Interviewer: The target is an archaeal Toprim domain-containing protein: MSLSRRKFDYILEHVKRLKELSMECPVIVEGARDEQALRAVGVEGEILKVQTAGSVVEFCEGIAARYDEVILFTDLDSAGKRIGKAVKKYLTDKGVKVDDNTAKRLMYALDTAEAENLSKRFEKACRRFRYP

The starting antibody Fv, numbered sequentially along each chain, is: VH: QVQLQQPGTDLVKPGASVKLSCKASGYTFTSLTMHWVKQRPGQGLEWIGNIYPKNLASNQNEKFKNKATLTVDKSSSTAYMHLSSLTSEDSAVYYCAIGLDSTLYWGQGTTLTVSS VL: DIVMTQSQKFMSTSVGDRVSVTCKASQNVEDDVAWYQQKPGQSPKALIYSASTRRSGVPDRFTGSGSGTDFTLTISDVQSEDLTEYFCEQIYRGTPTFGGGTKLEIK

Predicted complex (target, then binder):
Amino acid sequence: MSLSRRKFDYILEHVKRLKELSMECPVIVEGARDEQALRAVGVEGEILKVQTAGSVVEFCEGIAARYDEVILFTDLDSAGKRIGKAVKKYLTDKGVKVDDNTAKRLMYALDTAEAENLSKRFEKACRRFRYP
Amino acid sequence: QVQLQQPGTDLVKPGASVKLSCKASGYTFTSLTMHWVKQRPGQGLEWIGNIYPKNLASNQNEKFKNKATLTVDKSSSTAYMHLSSLTSEDSAVYYCAIGLDSTLYWGQGTTLTVSS
Amino acid sequence: DIVMTQSQKFMSTSVGDRVSVTCKASQNVEDDVAWYQQKPGQSPKALIYSASTRRSGVPDRFTGSGSGTDFTLTISDVQSEDLTEYFCEQIYRGTPTFGGGTKLEIK
């Protein structure tokens, strides 16, 4: 019993929330496959990839210079949690507001620990309910 | 328990418009996507479009984009399909249906005859 | 649009036989295929979803199989009430599309 009608509405609401937030501040993901998944669910705002920088410190310094708030959308497995914690700590120490709750709620509801699988899981849920 | 009530027949003249109704009962109207499907003898089943009453999200077969308009009235738990500029090719059985577990649960259909 | 082809418009069978109705998709649709039965003068009724999962209340003589592009509805121990029409439907992507139908007739 992995998907109910109420859980599907929760998923829709959080996809809408993510899309709206992304128009106001950047979304941080690990790599290109994660970016592709977020674009496929309709995220149109700026997406920044940790893997494009030489280090997490270098990545975060670039962000702290440009942004007051970010959305953190890293994986929920052990490697992703390490990266996410480091990013969140550095940015918070520099006064950047970090939202990591939208990502956690959405990935939990879609039963995935990997951001790259988000769009596939969402599309499957939409087909189950024959959502437009 | 779940019922999708459609008028059995409707007769209209070419060039006119018609608004087909589908009254839902036995479930929460806003919780399931409403679909419309056309069936002509020998031509099979054609999906027309769908609408999700909770948020009015919709999708429509490109073939019908200038023919059919889908709406809902939440207060009466009724879905509507408006068909415009009717021709004899629009004579068919039109079903409303709701999405259940990746399938459709169908109303009994309205037989539309377009004739002078 | 994804084309769903049921190559046999009519198939002859006898009560007690095993018969297989086929459906071919013009591209990979994974397992996102449903099967419907439609008796004369009635609306379609769903039998199978996700290619192989029977809906509640459907007799176990109805079996769905296949994935990708080739799908089969098999009816074992055919009953007289099974001599009617069957349609496949894909819901994988874009506009849902139906096969043209296969009518089972008495041999």

Designer: Every structure and every effect on binding here is a computed prediction, not a measurement.

Interviewer: Would changing heavy threonine 33 to serine likely compromise the binder's hold on the target?

Designer: Unlikely; the hold would probably tighten. In CDR-H1, threonine hydrogen-bonds to the backbone of target Arg130 and rests against Pro132. Serine gives up that packing but bonds to the backbones of both target Phe129 and Arg130, perhaps because losing a methyl group lets the hydroxyl settle closer. It carries forward.

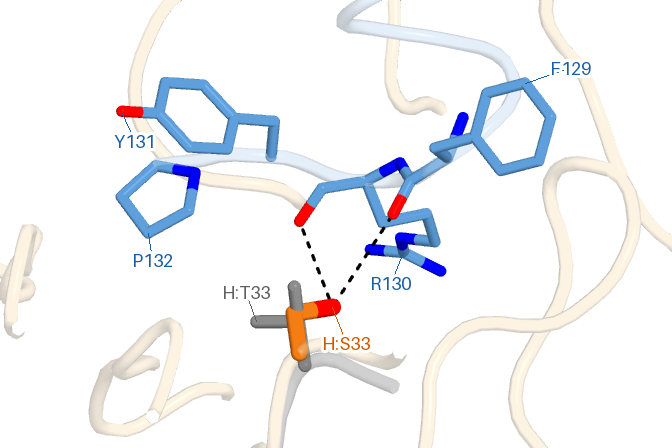
Heavy threonine 33 (gray) to serine (orange), with target Phe129, Arg130, Tyr131 and Pro132 in blue. Dashes in these pictures mark polar contacts in a single prediction; the text counts only contacts that most of the models share.

Interviewer: Does pairing heavy serine 31 to tyrosine with heavy leucine 32 to valine improve predicted binding, or is it a liability?

Designer: It is predicted to improve binding. Heavy Ser31 only grazes target Arg5, whereas the larger tyrosine lies against target Asp9. Valine preserves leucine's packing with target Arg5, though heavy Tyr52 loses its hydrogen bond to Asp9. Neither substitution can be credited separately, and both stay.

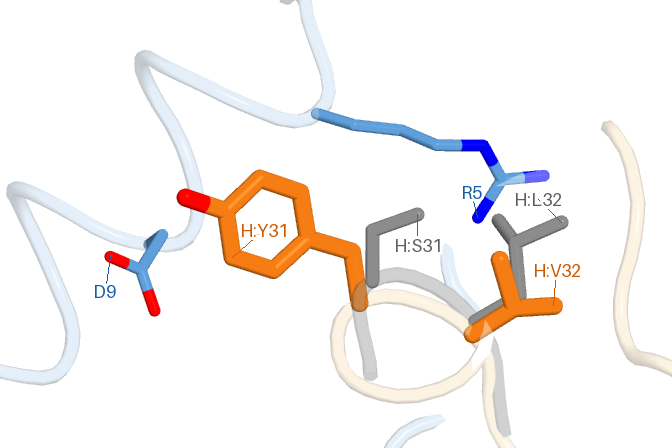
Heavy serine 31 to tyrosine and leucine 32 to valine, with target Arg5 and Asp9.

Interviewer: Relative to the best design so far, would light tyrosine 92 to valine be expected to raise or lower binding?

Designer: Neither; it would likely leave binding unchanged. Both side chains merely brush target Arg127 from CDR-L3. Light Glu30 gains a salt bridge to that arginine without evident benefit, so tyrosine remains.

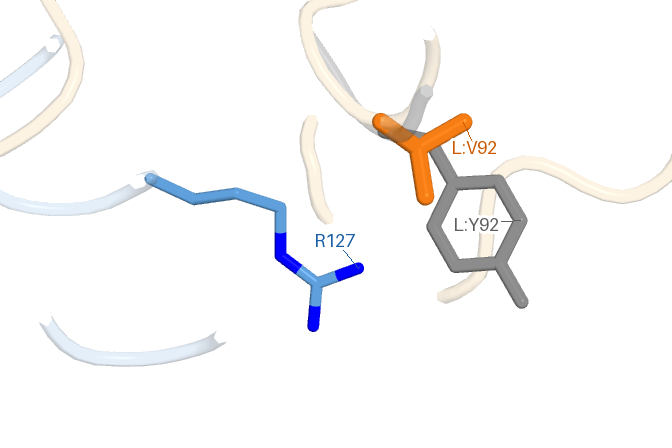
Light tyrosine 92 to valine, with target Arg127.

Interviewer: Would heavy leucine 100 to arginine likely compromise the hold?

Designer: Unlikely; the hold probably stays the same. This CDR-H3 leucine skims target Arg5, and arginine skims target Arg128 and Arg130. So little contact may explain why a positive charge is tolerated among them. Leucine stays.

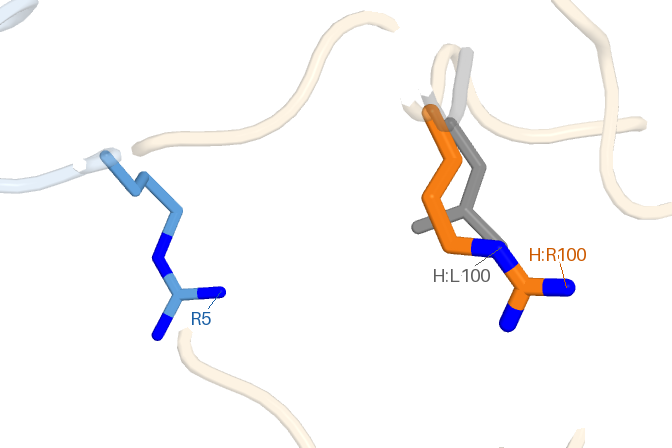
Heavy leucine 100 to arginine, with target Arg5.

Interviewer: The next step combines heavy isoleucine 51 to phenylalanine, heavy aspartate 101 to glutamine, heavy leucine 104 to phenylalanine and light aspartate 31 to leucine. Improvement or liability?

Designer: A large predicted liability. Heavy 51 still grazes target Pro132, and heavy 104 still meets target Arg130, but heavy 101 and light 31 lose faint contacts with target Arg128 and Lys124, respectively. The binder shifts, breaking hydrogen bonds to the target backbone from heavy Ser33 at Phe129 and heavy Ser102 at Arg128. Added bulk or lost negative charge beside this basic surface could be responsible. All four are dropped.

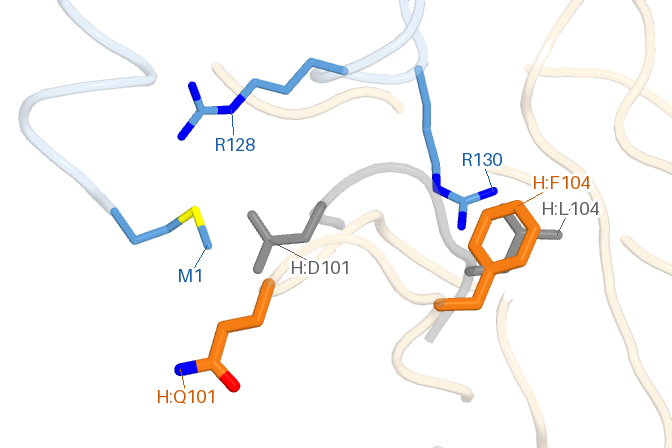
Heavy leucine 104 to phenylalanine and aspartate 101 to glutamine, with target Met1, Arg128 and Arg130.

Interviewer: Would heavy asparagine 55 to tyrosine be expected to raise or lower binding?

Designer: Neither, most likely. This CDR-H2 position trades a hydrogen bond to target Tyr131 for packing against target Leu12 and Lys16, while heavy Ala57 loses its packing with Tyr131. Gains and losses seem to cancel, and asparagine is retained.

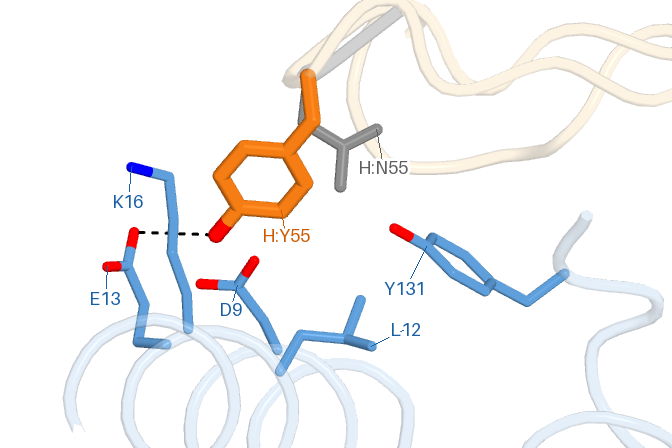
Heavy asparagine 55 to tyrosine, with target Leu12, Lys16 and Tyr131.

Interviewer: Would heavy valine 32 to asparagine likely compromise the hold?

Designer: Yes, it likely would. Valine sits against target Arg5, which asparagine hardly reaches. Heavy Tyr31 picks up packing with that arginine and heavy Tyr52 regains its bond to target Asp9, but these don't compensate. A nonpolar side chain may better suit the arginine's hydrocarbon stem. Valine stays.

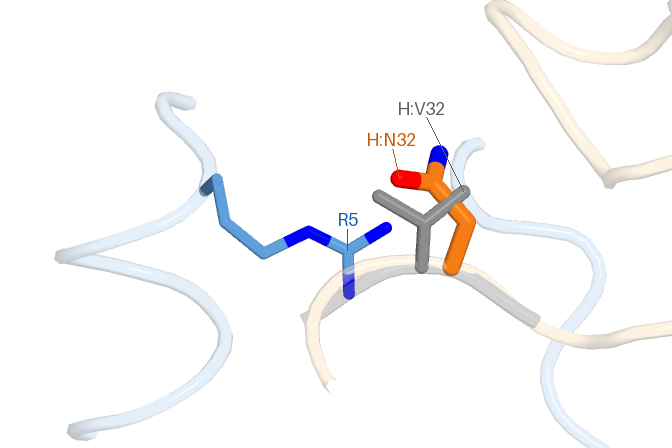
Heavy valine 32 to asparagine, with target Arg5.

Interviewer: Does light glutamate 30 to proline, together with light proline 96 to leucine, improve modelled binding, or is it a liability?

Designer: It's a predicted liability. Light 30 loses its faint contact with target Arg127, while light 96 remains at the edge of target Arg130. Light Tyr36 gains a hydrogen bond to Arg130 and light Tyr92 leans on Arg127, but light Ile91 loses its packing with Arg130 and heavy Ser33 its bond to target Phe129. Proline constrains the backbone, so either substitution might reshape a loop. Neither is kept.

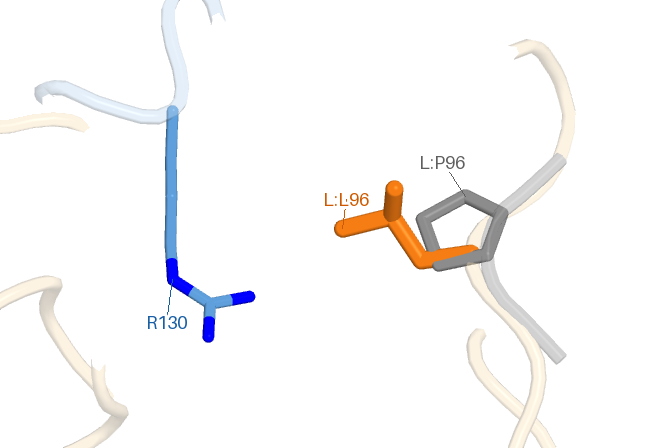
Light proline 96 to leucine, with target Arg130.

Interviewer: Would heavy tyrosine 31 to leucine plus heavy asparagine 50 to phenylalanine be predicted to raise or lower binding?

Designer: Lower it sharply, most likely. Beforehand, heavy Tyr31 rests on target Asp9, while heavy Asn50 bonds to the backbone of target Arg130 and touches Pro132. The variant cannot be placed reliably, so its contacts are unknown. Phenylalanine's side chain cannot make that hydrogen bond, a plausible cause, though leucine may contribute. Both are discarded.

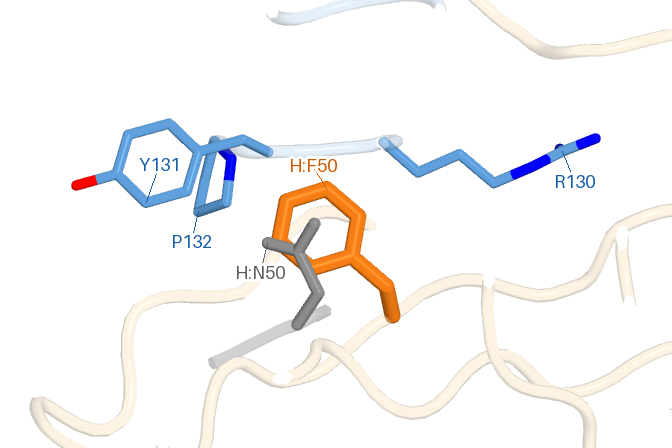
Heavy asparagine 50 to phenylalanine, with target Arg130, Tyr131 and Pro132.

Interviewer: Would heavy tyrosine 52 to glutamate likely compromise the hold?

Designer: Yes, probably. Tyrosine lies against target Leu12, Tyr131 and Pro132. Glutamate keeps the latter two and forms a salt bridge with target Arg5, but loses Leu12. Nearby, heavy Val32 and Ala57 lose packing, while heavy Tyr31, heavy His35 and light Asp32 gain contacts. The ring's broad surface appears to be worth more than the charge pair, and tyrosine remains.

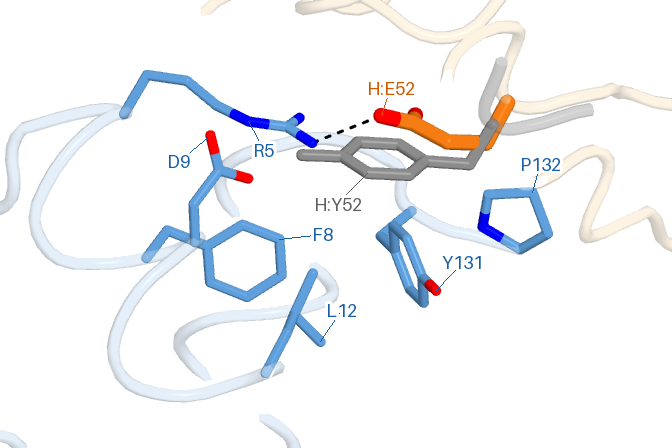
Heavy tyrosine 52 to glutamate, with target Arg5, Leu12, Tyr131 and Pro132.

Interviewer: Does heavy valine 32 to tyrosine improve predicted binding, or is it a liability?

Designer: It's expected to be a liability. As with asparagine, packing against target Arg5 fades, while heavy Tyr31 meets that arginine and heavy Tyr52 bonds to target Asp9. Since leucine and valine both make the contact, this position seems to prefer an aliphatic side chain. Valine is kept.

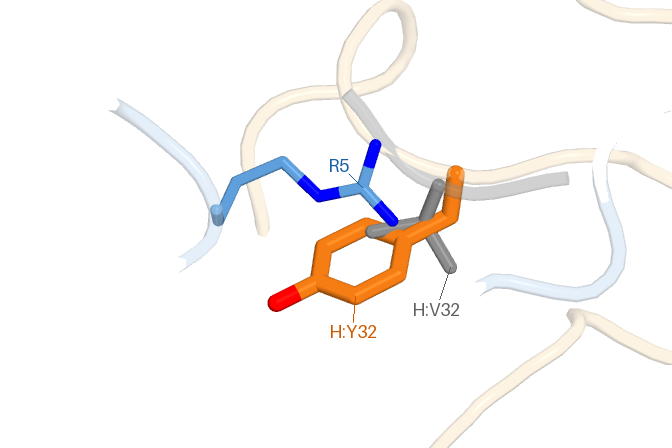
Heavy valine 32 to tyrosine, with target Arg5.

Interviewer: Relative to the best design so far, would light glycine 94 to proline be expected to raise or lower binding?

Designer: Neither; binding would likely be unchanged. Neither residue makes lasting contact with the target, and CDR-L3 apparently tolerates the stiffer backbone. This step isn't adopted.

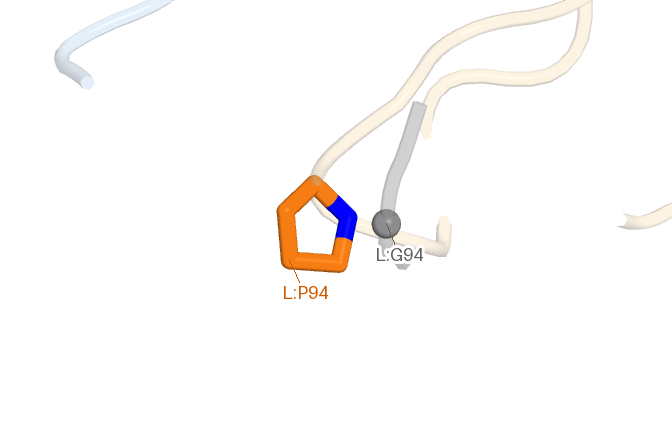
Light glycine 94 to proline, with no target residue near enough to draw.

Interviewer: Take heavy serine 58 to lysine, heavy asparagine 59 to aspartate, heavy serine 102 to alanine and light aspartate 32 to glutamate. Would they likely compromise the hold?

Designer: Yes, they likely would. Yet heavy 58 still grazes target Pro132, heavy 59 still rests on it, and heavy 102 keeps its backbone bond with target Arg128. Light 32 retains its salt bridge to target Arg127 and adds packing. The contacts don't explain the decline, and the set is dropped.

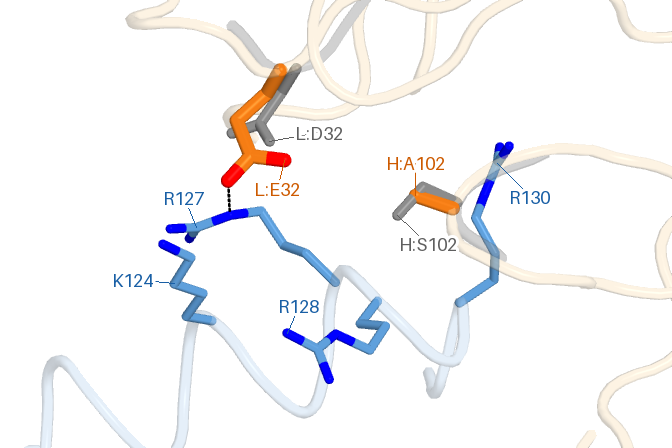
Heavy serine 102 to alanine and light aspartate 32 to glutamate, with target Lys124, Arg127, Arg128 and Arg130.

Interviewer: Does heavy leucine 100 to isoleucine improve computed binding, or is it a liability?

Designer: Neither; it's predicted to be neutral. Leucine brushes target Arg5, and isoleucine brushes target Arg128 as well. Heavy Asp101 gains a backbone bond with Arg128, as it does with arginine at heavy 100, again without a clear benefit. This side chain seems peripheral, and leucine stays.

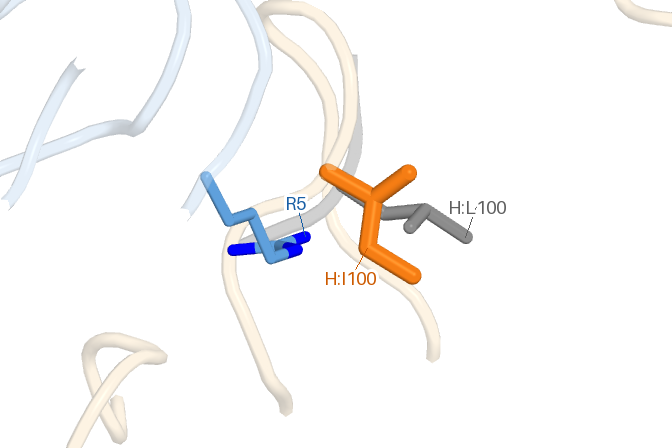
Heavy leucine 100 to isoleucine, with target Arg5.

Interviewer: Would heavy threonine 28 to aspartate, heavy tyrosine 52 to tryptophan, light tyrosine 92 to valine and light glycine 94 to proline together be expected to raise or lower binding?

Designer: Raise it, most likely. Tryptophan's larger ring system keeps target Leu12, Tyr131 and Pro132 and also reaches Phe8. Light Val92 now sits against target Arg127, which light Glu30 engages in a salt bridge. Target Arg130 gains packing from heavy Ser33 and a hydrogen bond from the backbone of heavy Ser102. Heavy 28 and light 94 have no stable contact before or after.

Both light substitutions are neutral alone, which makes tryptophan a tempting explanation, but no step isolates it. All four carry forward.

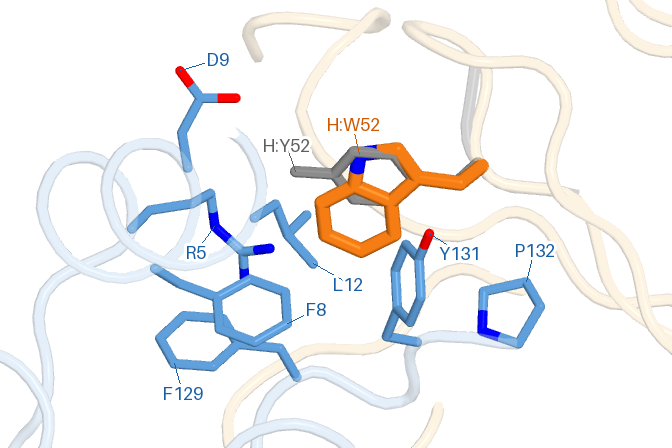
Heavy tyrosine 52 to tryptophan, with target Phe8, Leu12, Tyr131 and Pro132.

Interviewer: Would heavy asparagine 50 to glutamate with heavy glycine 99 to glutamine likely compromise the hold?

Designer: Yes, likely severely. Heavy Asn50 bonds to the backbone of target Arg130 and touches Pro132, while the backbone of heavy Gly99 bonds to target Arg5. No trustworthy arrangement emerges for the variant. Glutamate lacks asparagine's hydrogen-bond donor, and glutamine may crowd a space where glycine fits, so either could be responsible. Neither is kept.

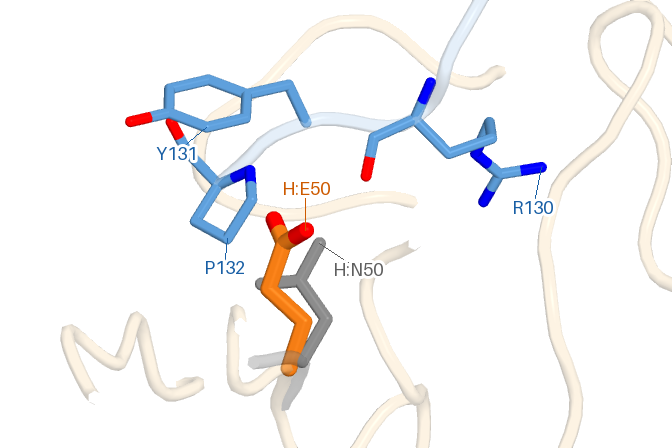
Heavy asparagine 50 to glutamate, laid onto the earlier design's pose, with target Arg130, Tyr131 and Pro132.

Interviewer: Which design is best overall?

Designer: The one carrying heavy Asp28, Tyr31, Val32, Ser33 and Trp52 with light Val92 and Pro94. It is predicted to bind far better than the start, with a confidently modelled interface: VH: QVQLQQPGTDLVKPGASVKLSCKASGYDFTYVSMHWVKQRPGQGLEWIGNIWPKNLASNQNEKFKNKATLTVDKSSSTAYMHLSSLTSEDSAVYYCAIGLDSTLYWGQGTTLTVSS VL: DIVMTQSQKFMSTSVGDRVSVTCKASQNVEDDVAWYQQKPGQSPKALIYSASTRRSGVPDRFTGSGSGTDFTLTISDVQSEDLTEYFCEQIVRPTPTFGGGTKLEIK

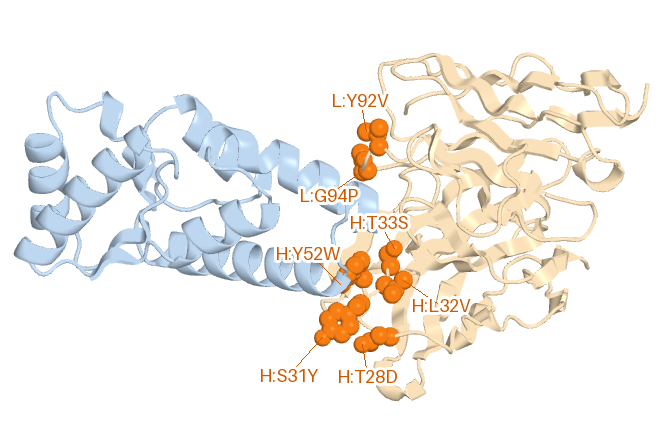
The whole final complex, with the target pale blue, the binder pale orange and side chains that differ from the start as orange spheres.

Interviewer: What does this target want from a binder?

Designer: The predictions favor small hydrogen-bonding side chains along the backbone of the target's tail: heavy Ser33 at target Phe129 and Arg130, and heavy Asn50 at Arg130. Beside them, they favor a large aromatic at heavy 52 spanning target Phe8, Leu12, Tyr131 and Pro132, and an aliphatic residue at heavy 32 against target Arg5, with heavy Tyr31 on target Asp9.

The favored design also matches charges. Light Glu30 and Asp32 meet target Arg127, light Glu89 meets target Arg130, light Arg93 meets target Glu123, and heavy Lys54 meets target Asp9 and Glu13. Heavy His35, heavy Leu104 and light Ile91 pack around target Arg130, while the backbones of heavy Gly99 and Ser102 add hydrogen bonds.

The predictions disfavor asparagine or tyrosine at heavy 32 and glutamate at heavy 52. They also suggest caution about replacing heavy Asn50 or Gly99, or adding bulk and removing acids near the target's basic stretch, although those large losses all come from combined substitutions.